Designing a minibinder against a HigA family antidote protein

The surface this binder covers is formed mostly by helices, with flanking loops. It offers a hydrophobic patch of leucine, valine and methionine, along with tryptophans, histidines and charged side chains. It belongs to an addiction module antidote protein of the HigA family, from Phyllobacterium.

Target sequence: MMMKTPANRWTPHWAIHPGEHLRECIEAHGLTTEEFARRIEVPVAIVDAIIAGQHPITLDIATCIDRTLGIMPELWFVLQLRWQRYQESFQASA

Starting binder, 69 residues: PMTPEEKKKAIKELTAEVKFLANVVRRFIDKFKYGGLSEKMAKALKRILKRLKAALRDTIRALIEVLND

Structure prediction before any mutation:
């Protein structure tokens, strides 16, 4: 039995949470999450929450990622928007 | 099925997203042209680039489907 999503808007059929990519980049840069959190002056609990998909990457945090890791902020927003749309499609279906 | 107003809005939003994604992909590819990346960082960034390219392709397909609807 097939059920269409109730949204009237385009919904992606896949998404990857940006936190997994962020964790990989932090590790590739040679940092622990604690060291990264210290460099961007954010509590490590917030970094952990971002990685777990429980906290958004804000503009301020994306700017700090750029300064620390050299990754443009727009990259995170693209992935995060797709993830949010994907998650919303499940919530509308619930 | 979409109303005409929903279709017009979807076209506008998808077109803007295609343009934004294409620009992000182009700028990200330029980062690889000049080297200087560790093997681990290059691998991580290539995985992200793969996702960005897939997102661009999927968004273009979605736009085409709306245009043909």
């Amino acid at each position: 039995m097939m059920m269409k999503t109730p949204a009237n808007r385009w919904t992606p059929h896949w998404a990857i949470h940006p936190g997994e990519h962020l964790r990989e980049c932090i590790e590739a840069h040679g940092l622990t999450t604690e060291e990264f959190a210290r460099r961007i002056e954010v509590p490590v609990a917030i970094v952990d929450a971002i990685i777990a998909g429980q906290h958004p990457i804000t503009l301020d945090i994306a700017t700090c990622i750029d300064r620390t890791l050299g990754i443009m902020p727009e990259l995170w927003f693209v992935l995060q928007l797709r993830w949010q749309r994907y998650q919303e499609s499940f919530q509308a279906s619930a | 099925p979409m109303t005409p107003e929903e279709k017009k809005k979807a076209i506008k939003e998808l077109t803007a997203e295609v343009k934004f994604l294409a620009n992000v992909v182009r700028r990200f590819i330029d980062k690889f042209k000049y080297g200087g990346l560790s093997e681990k960082m290059a691998k991580a960034l290539k995985r992200i680039l793969k996702r960005l390219k897939a997102a661009l392709r999927d968004t273009i397909r979605a736009l085409i489907e709306v245009l043909n609807d």

Binder helix 1 lies against the target's Met72, Glu74 and Val78, while helix 2 runs from the target's Ala28 past His21 to Trp14 and Trp10. All structures and binding changes here are computed predictions, not measurements. Each step edits the binder, beginning from the best design so far.

Q: What happens in helix 2 with leucine in place of Ala54 and serine in place of Ala55?

A: Predicted binding hardly moves, so the starting design stays. Leucine rests on the target's Trp14, as alanine does. Serine exchanges packing against the target's Trp14 and Arg82 for a hydrogen bond to that arginine, perhaps an even trade.

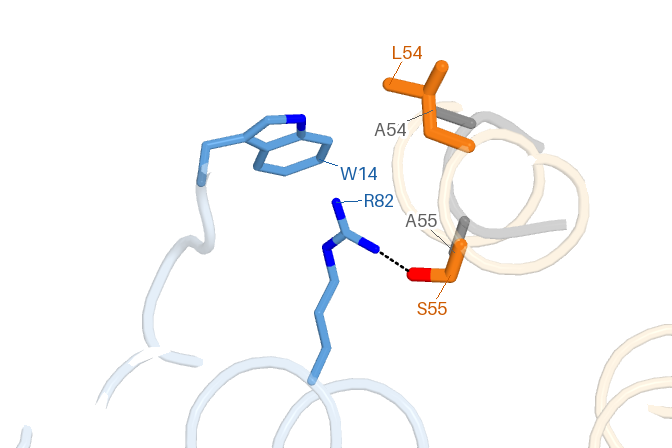
Leucine in place of Ala54 and serine in place of Ala55, with old side chains gray, new ones orange, and the target's Trp14 and Arg82 blue. Throughout, dashed lines are the polar contacts of just the one model drawn; only those that persist from model to model count as bonds in the text.

Q: How does valine in place of Met41, early in helix 2, fare?

A: The predicted effect is neutral, and methionine remains. The shorter valine keeps the target's Ala28 and His29 within reach but loses Cys25, which suggests that this contact is dispensable.

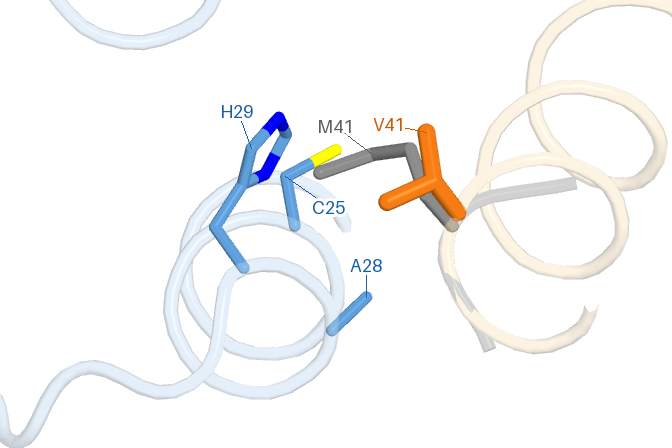
Valine in place of Met41, beside the target's Cys25, Ala28 and His29.

Q: What about leucine in place of Lys31 in helix 1, with histidine in place of Ile48 in helix 2?

A: This is a large predicted loss, and both edits are dropped. Beforehand, Lys31 hydrogen-bonds to the backbone of the target's Gly70, and Ile48 sits against the target's His21 and Leu75. The variant cannot be placed reliably, so its contacts are unknown. A polar ring may suit the isoleucine's site poorly, and a leucine side chain cannot hydrogen-bond, but neither edit can be blamed alone.

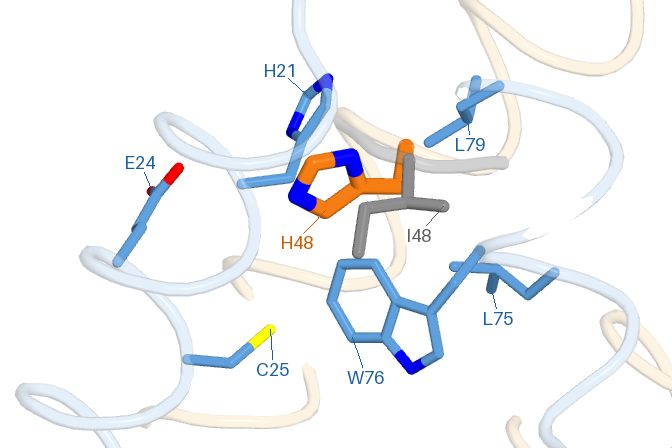
Histidine in place of Ile48, overlaid on the earlier design's pose near the target's His21, Leu75 and Leu79.

Q: What does proline in place of Ala54 do?

A: It leaves predicted binding about level and is not kept. The contact with the target's Trp14 fades, and proline usually strains a helix, so the contacts do not explain this tolerance.

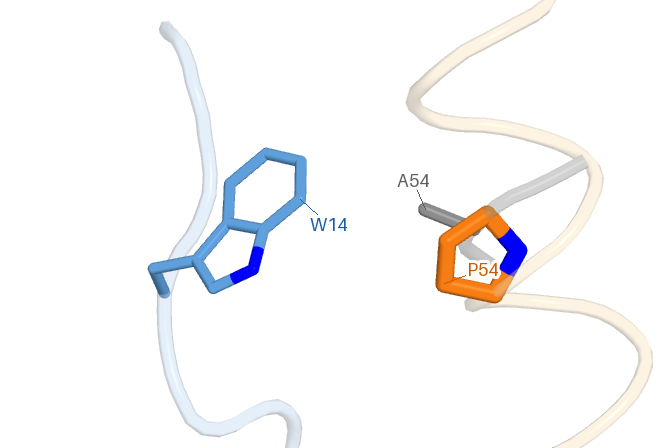
Proline in place of Ala54, near the target's Trp14.

Q: And threonine in place of Val24, in helix 1?

A: No real change is predicted, and valine stays. Valine only grazes the target's Met72, Glu74 and Val78, while threonine settles against the latter two. Their similar shapes may make them interchangeable here.

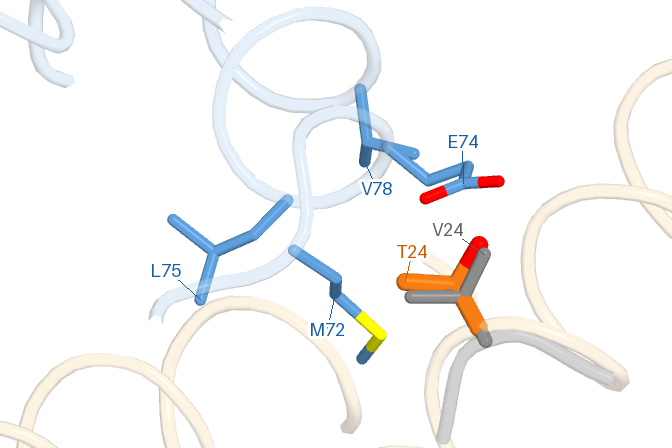
Threonine in place of Val24, with the target's Met72, Glu74, Leu75 and Val78.

Q: What follows from glutamate in place of Arg51, midway along helix 2?

A: The predicted gain is large, and this becomes the best design so far. Arginine lies against the target's Trp14, Ile16 and His21. Glutamate touches the target's Trp14, Ile16, Leu79 and Arg82, hydrogen-bonds to the Ile16 backbone and to His21, and forms a salt bridge with Arg82, which loses its contact with binder Ala55. The likely reading is that this pocket favors a hydrogen-bond acceptor over a second positive charge beside its own arginine.

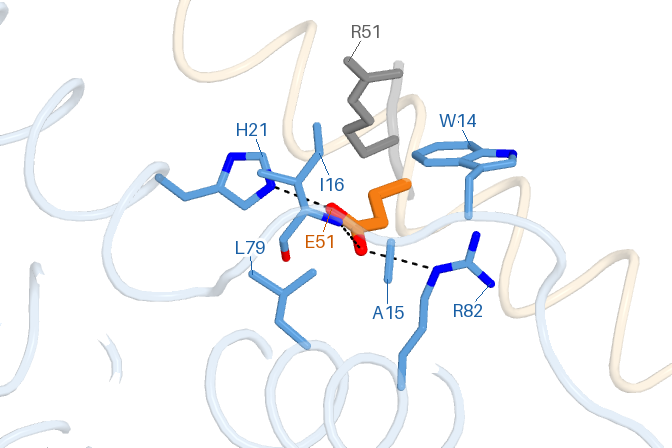
Glutamate in place of Arg51, among the target's Trp14, Ile16, His21, Leu79 and Arg82.

Q: How does glutamine in place of Glu51 compare?

A: The two are predicted to bind about equally, and glutamate is retained. Glutamine preserves the hydrogen bonds to the target's Ile16 and His21, and meets Arg82 with a hydrogen bond instead of a salt bridge. The bonding pattern therefore seems more important than the negative charge.

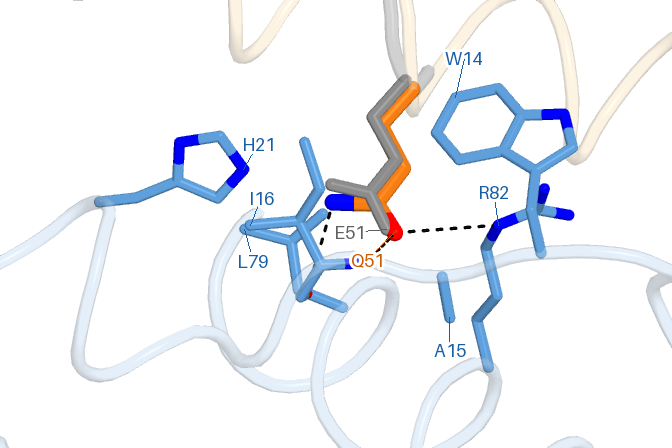
Glutamine in place of Glu51, with the target's Ile16, His21 and Arg82.

Q: What comes of threonine in place of Ile29, in helix 1?

A: The prediction is essentially unchanged, and the edit is set aside. Neither side chain makes lasting contact with the target.

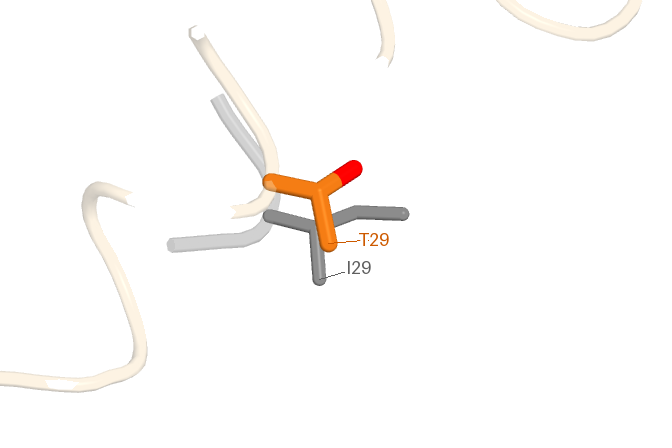
Threonine in place of Ile29, with no target residue near enough to show.

Q: What happens with leucine in place of Glu51 and, farther along helix 2, isoleucine in place of Ala62?

A: The pair is predicted to diminish binding sharply and is discarded. Leucine touches the target's Trp14, His21 and Leu79 but makes none of glutamate's polar bonds. Isoleucine loses alanine's contact with the target's Trp10. The missing hydrogen bonds are a plausible cause, although this step does not separate the edits.

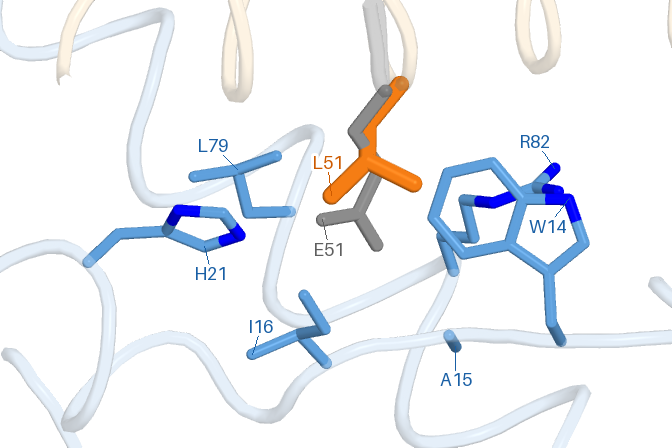
Leucine in place of Glu51, among the target's Trp14, His21, Leu79 and Arg82.

Q: What is the effect of asparagine in place of Leu21, in helix 1?

A: The predicted effect is positive, and asparagine is carried forward. Both residues lean on the target's Val78, and no new hydrogen bond to the target appears. Elsewhere, binder Val24 gains contact with the target's Leu75, and binder Leu52 with the target's Leu79. The smaller side chain may let the helices settle onto the hydrophobic patch.

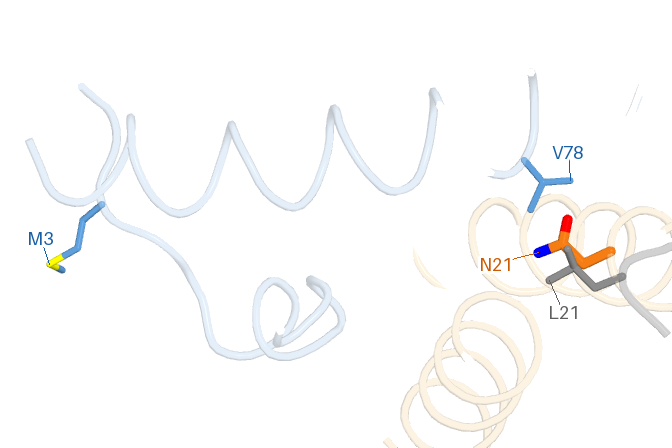
Asparagine in place of Leu21, with the target's Met3 and Val78.

Q: How about valine in place of Phe28 and isoleucine in place of Phe32, both in helix 1?

A: Together they are predicted to boost binding, and both join the best design so far. Phe28 touches the target's Met72 and Leu75, whereas valine reaches only Met72. Position 32 has no stable target contact either way, and binder Val24 loses the target's Met72. Less bulk may ease the fit, but the contacts do not explain the gain, and neither edit can take sole credit.

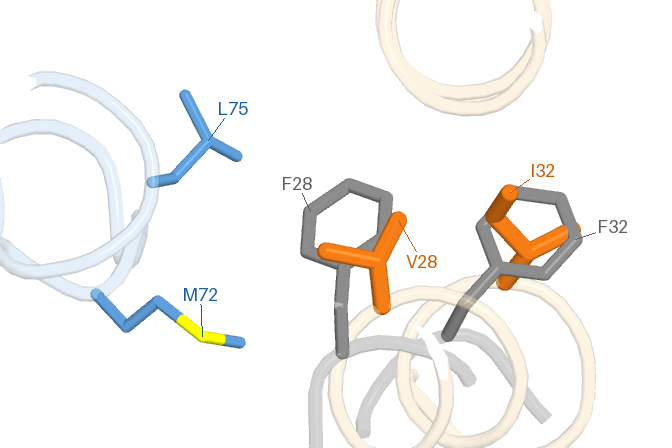
Valine in place of Phe28 and isoleucine in place of Phe32, with the target's Met72 and Leu75.

Q: In the same helix, what do histidine in place of Arg27 and tyrosine in place of Lys31 bring?

A: They bring neither a predicted gain nor a loss, and are not adopted. Histidine keeps contact with the target's Met72 but gives up the salt bridge to Glu74. Tyrosine hydrogen-bonds to the target's backbone at Leu69 as well as Gly70, possibly in compensation.

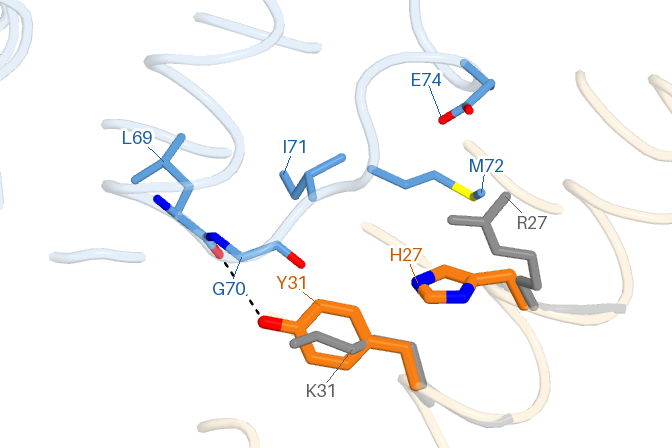
Histidine in place of Arg27 and tyrosine in place of Lys31, near the target's Leu69, Gly70, Met72 and Glu74.

Q: And in helix 2, tyrosine in place of Leu45 with asparagine in place of Arg47?

A: Predicted binding holds steady, so neither is kept. Leucine merely brushes the target's Leu75, while tyrosine rests on its Ile71. Asparagine turns the salt bridge with the target's Glu24 into a hydrogen bond. Binder Val28 and Lys31 lose their target contacts, so the changes may cancel.

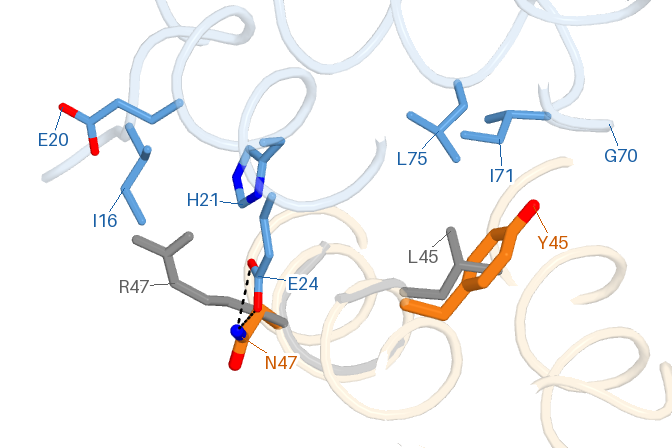
Tyrosine in place of Leu45 and asparagine in place of Arg47, with the target's Glu24, Ile71 and Leu75.

Q: What does isoleucine in place of Leu14 do in helix 1?

A: Its predicted effect is negligible, and leucine stays. Isoleucine reaches the target's Asn8, where leucine now has no consistent partner, but this contact seems to add little.

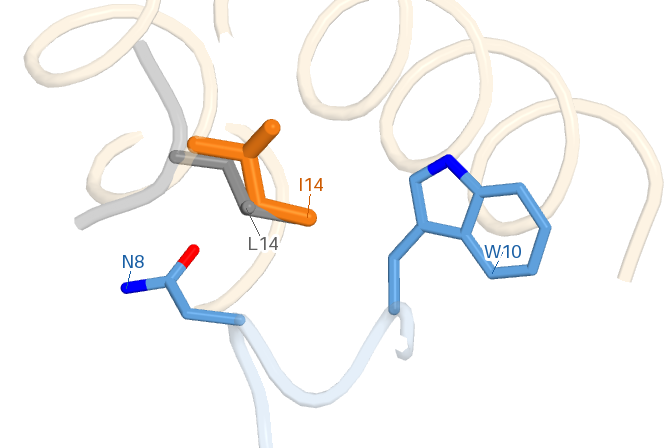
Isoleucine in place of Leu14, near the target's Asn8 and Trp10.

Q: How does lysine in place of Ala44, in helix 2, turn out?

A: The prediction is a near tie, and alanine remains. Alanine simply touches the target's Glu24. Lysine adds a salt bridge there, a hydrogen bond to the target's His21 and contact with Cys25, while binder Glu51 loses the target's Ala15. The cost of ordering a flexible side chain may offset the new bonds.

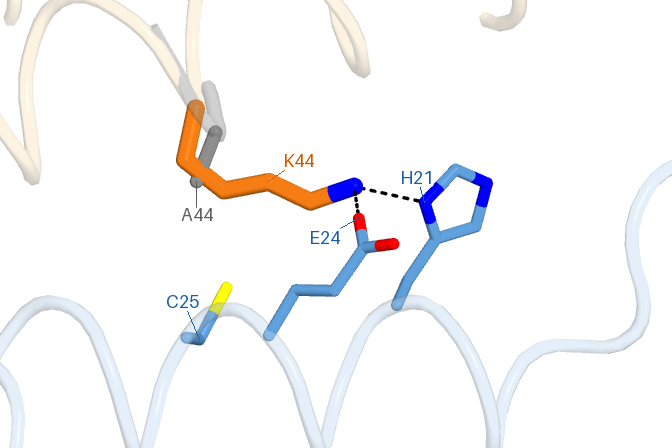
Lysine in place of Ala44, beside the target's His21, Glu24 and Cys25.

Q: What about histidine in place of Leu45?

A: Modelled binding is much the same, and the edit is left behind. Like tyrosine, histidine trades a glancing touch on the target's Leu75 for contact with Ile71, suggesting a permissive position.

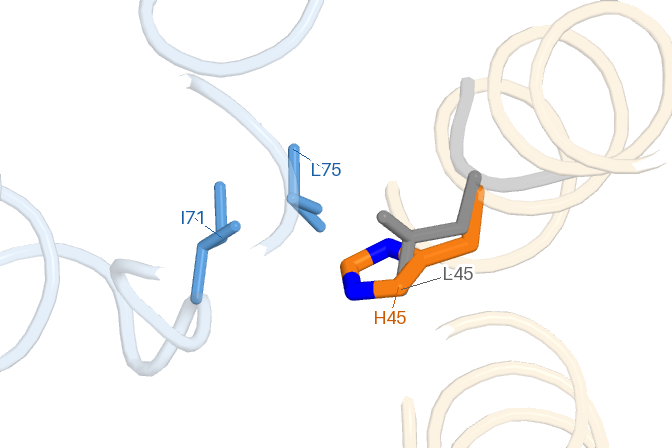
Histidine in place of Leu45, with the target's Ile71 and Leu75.

Q: What results from phenylalanine in place of Lys40, near the start of helix 2?

A: The predicted effect is neutral, so lysine stays. Both lie against the target's Ala28, a contact that apparently needs neither a charge nor a ring.

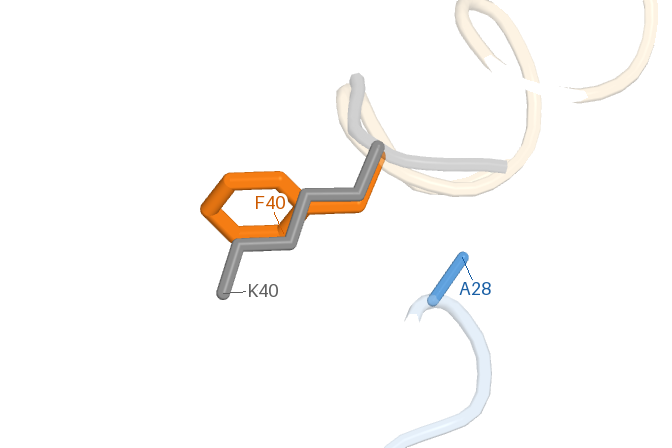
Phenylalanine in place of Lys40, next to the target's Ala28.

Q: With helix 1 now altered, how does glutamine in place of Glu51 fare?

A: Predicted binding is again level, and glutamate remains. Glutamine hydrogen-bonds to the target's Ile16 backbone, His21 and Arg82, supporting the inference that a neutral acceptor suffices.

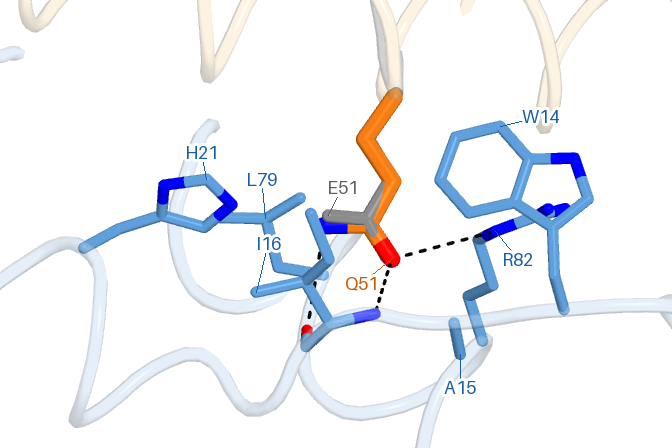
Glutamine in place of Glu51, among the target's Trp14, Ile16, His21 and Arg82.

Q: What happens with phenylalanine in place of Arg47?

A: Little change is predicted, and arginine is retained. The salt bridge to the target's Glu24 disappears, and the ring lies against the target's Ile16 and His21 instead, perhaps making up the difference.

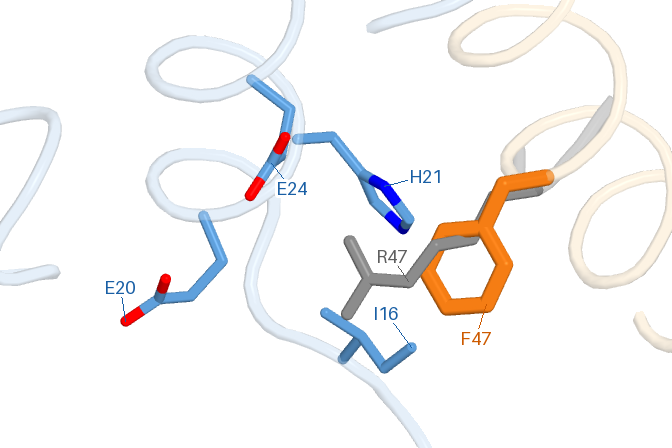
Phenylalanine in place of Arg47, near the target's Ile16, His21 and Glu24.

The best design overall carries asparagine in place of Leu21, valine in place of Phe28, isoleucine in place of Phe32 and glutamate in place of Arg51. It shows a large predicted gain over the start, and its interface is modelled with confidence.

Final binder: PMTPEEKKKAIKELTAEVKFNANVVRRVIDKIKYGGLSEKMAKALKRILKELKAALRDTIRALIEVLND

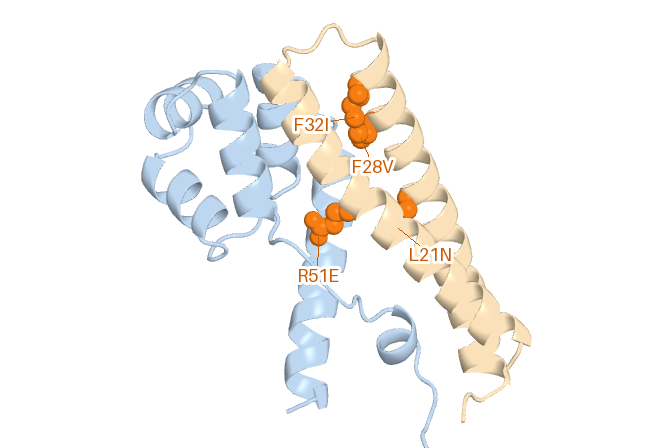
The final complex, with the target pale blue, the binder pale orange and the side chains that differ from the start as orange spheres.

The predictions favor, above all, a hydrogen-bond acceptor at binder position 51, either glutamate or glutamine, facing the target's Ile16 backbone, His21 and Arg82. Beside it, the binder's hydrophobic Phe20, Val24, Ile48 and Leu52 cover the target's Leu75, Val78 and Leu79. Helix 1 is favored with smaller side chains: asparagine at 21, and valine at 28 together with isoleucine at 32.

Around this core, binder Glu17, Asp58 and Glu65 pair with the target's Arg85, Arg82 and Arg9, though no step tests those pairs. Binder positions 40, 41, 44, 45, 47 and 54 tolerate the alternatives tried, and extra contacts there bring no predicted gain. The choices to avoid, on these predictions, are arginine at 51, leucine at 51 combined with isoleucine at 62, and histidine at 48 combined with leucine at 31.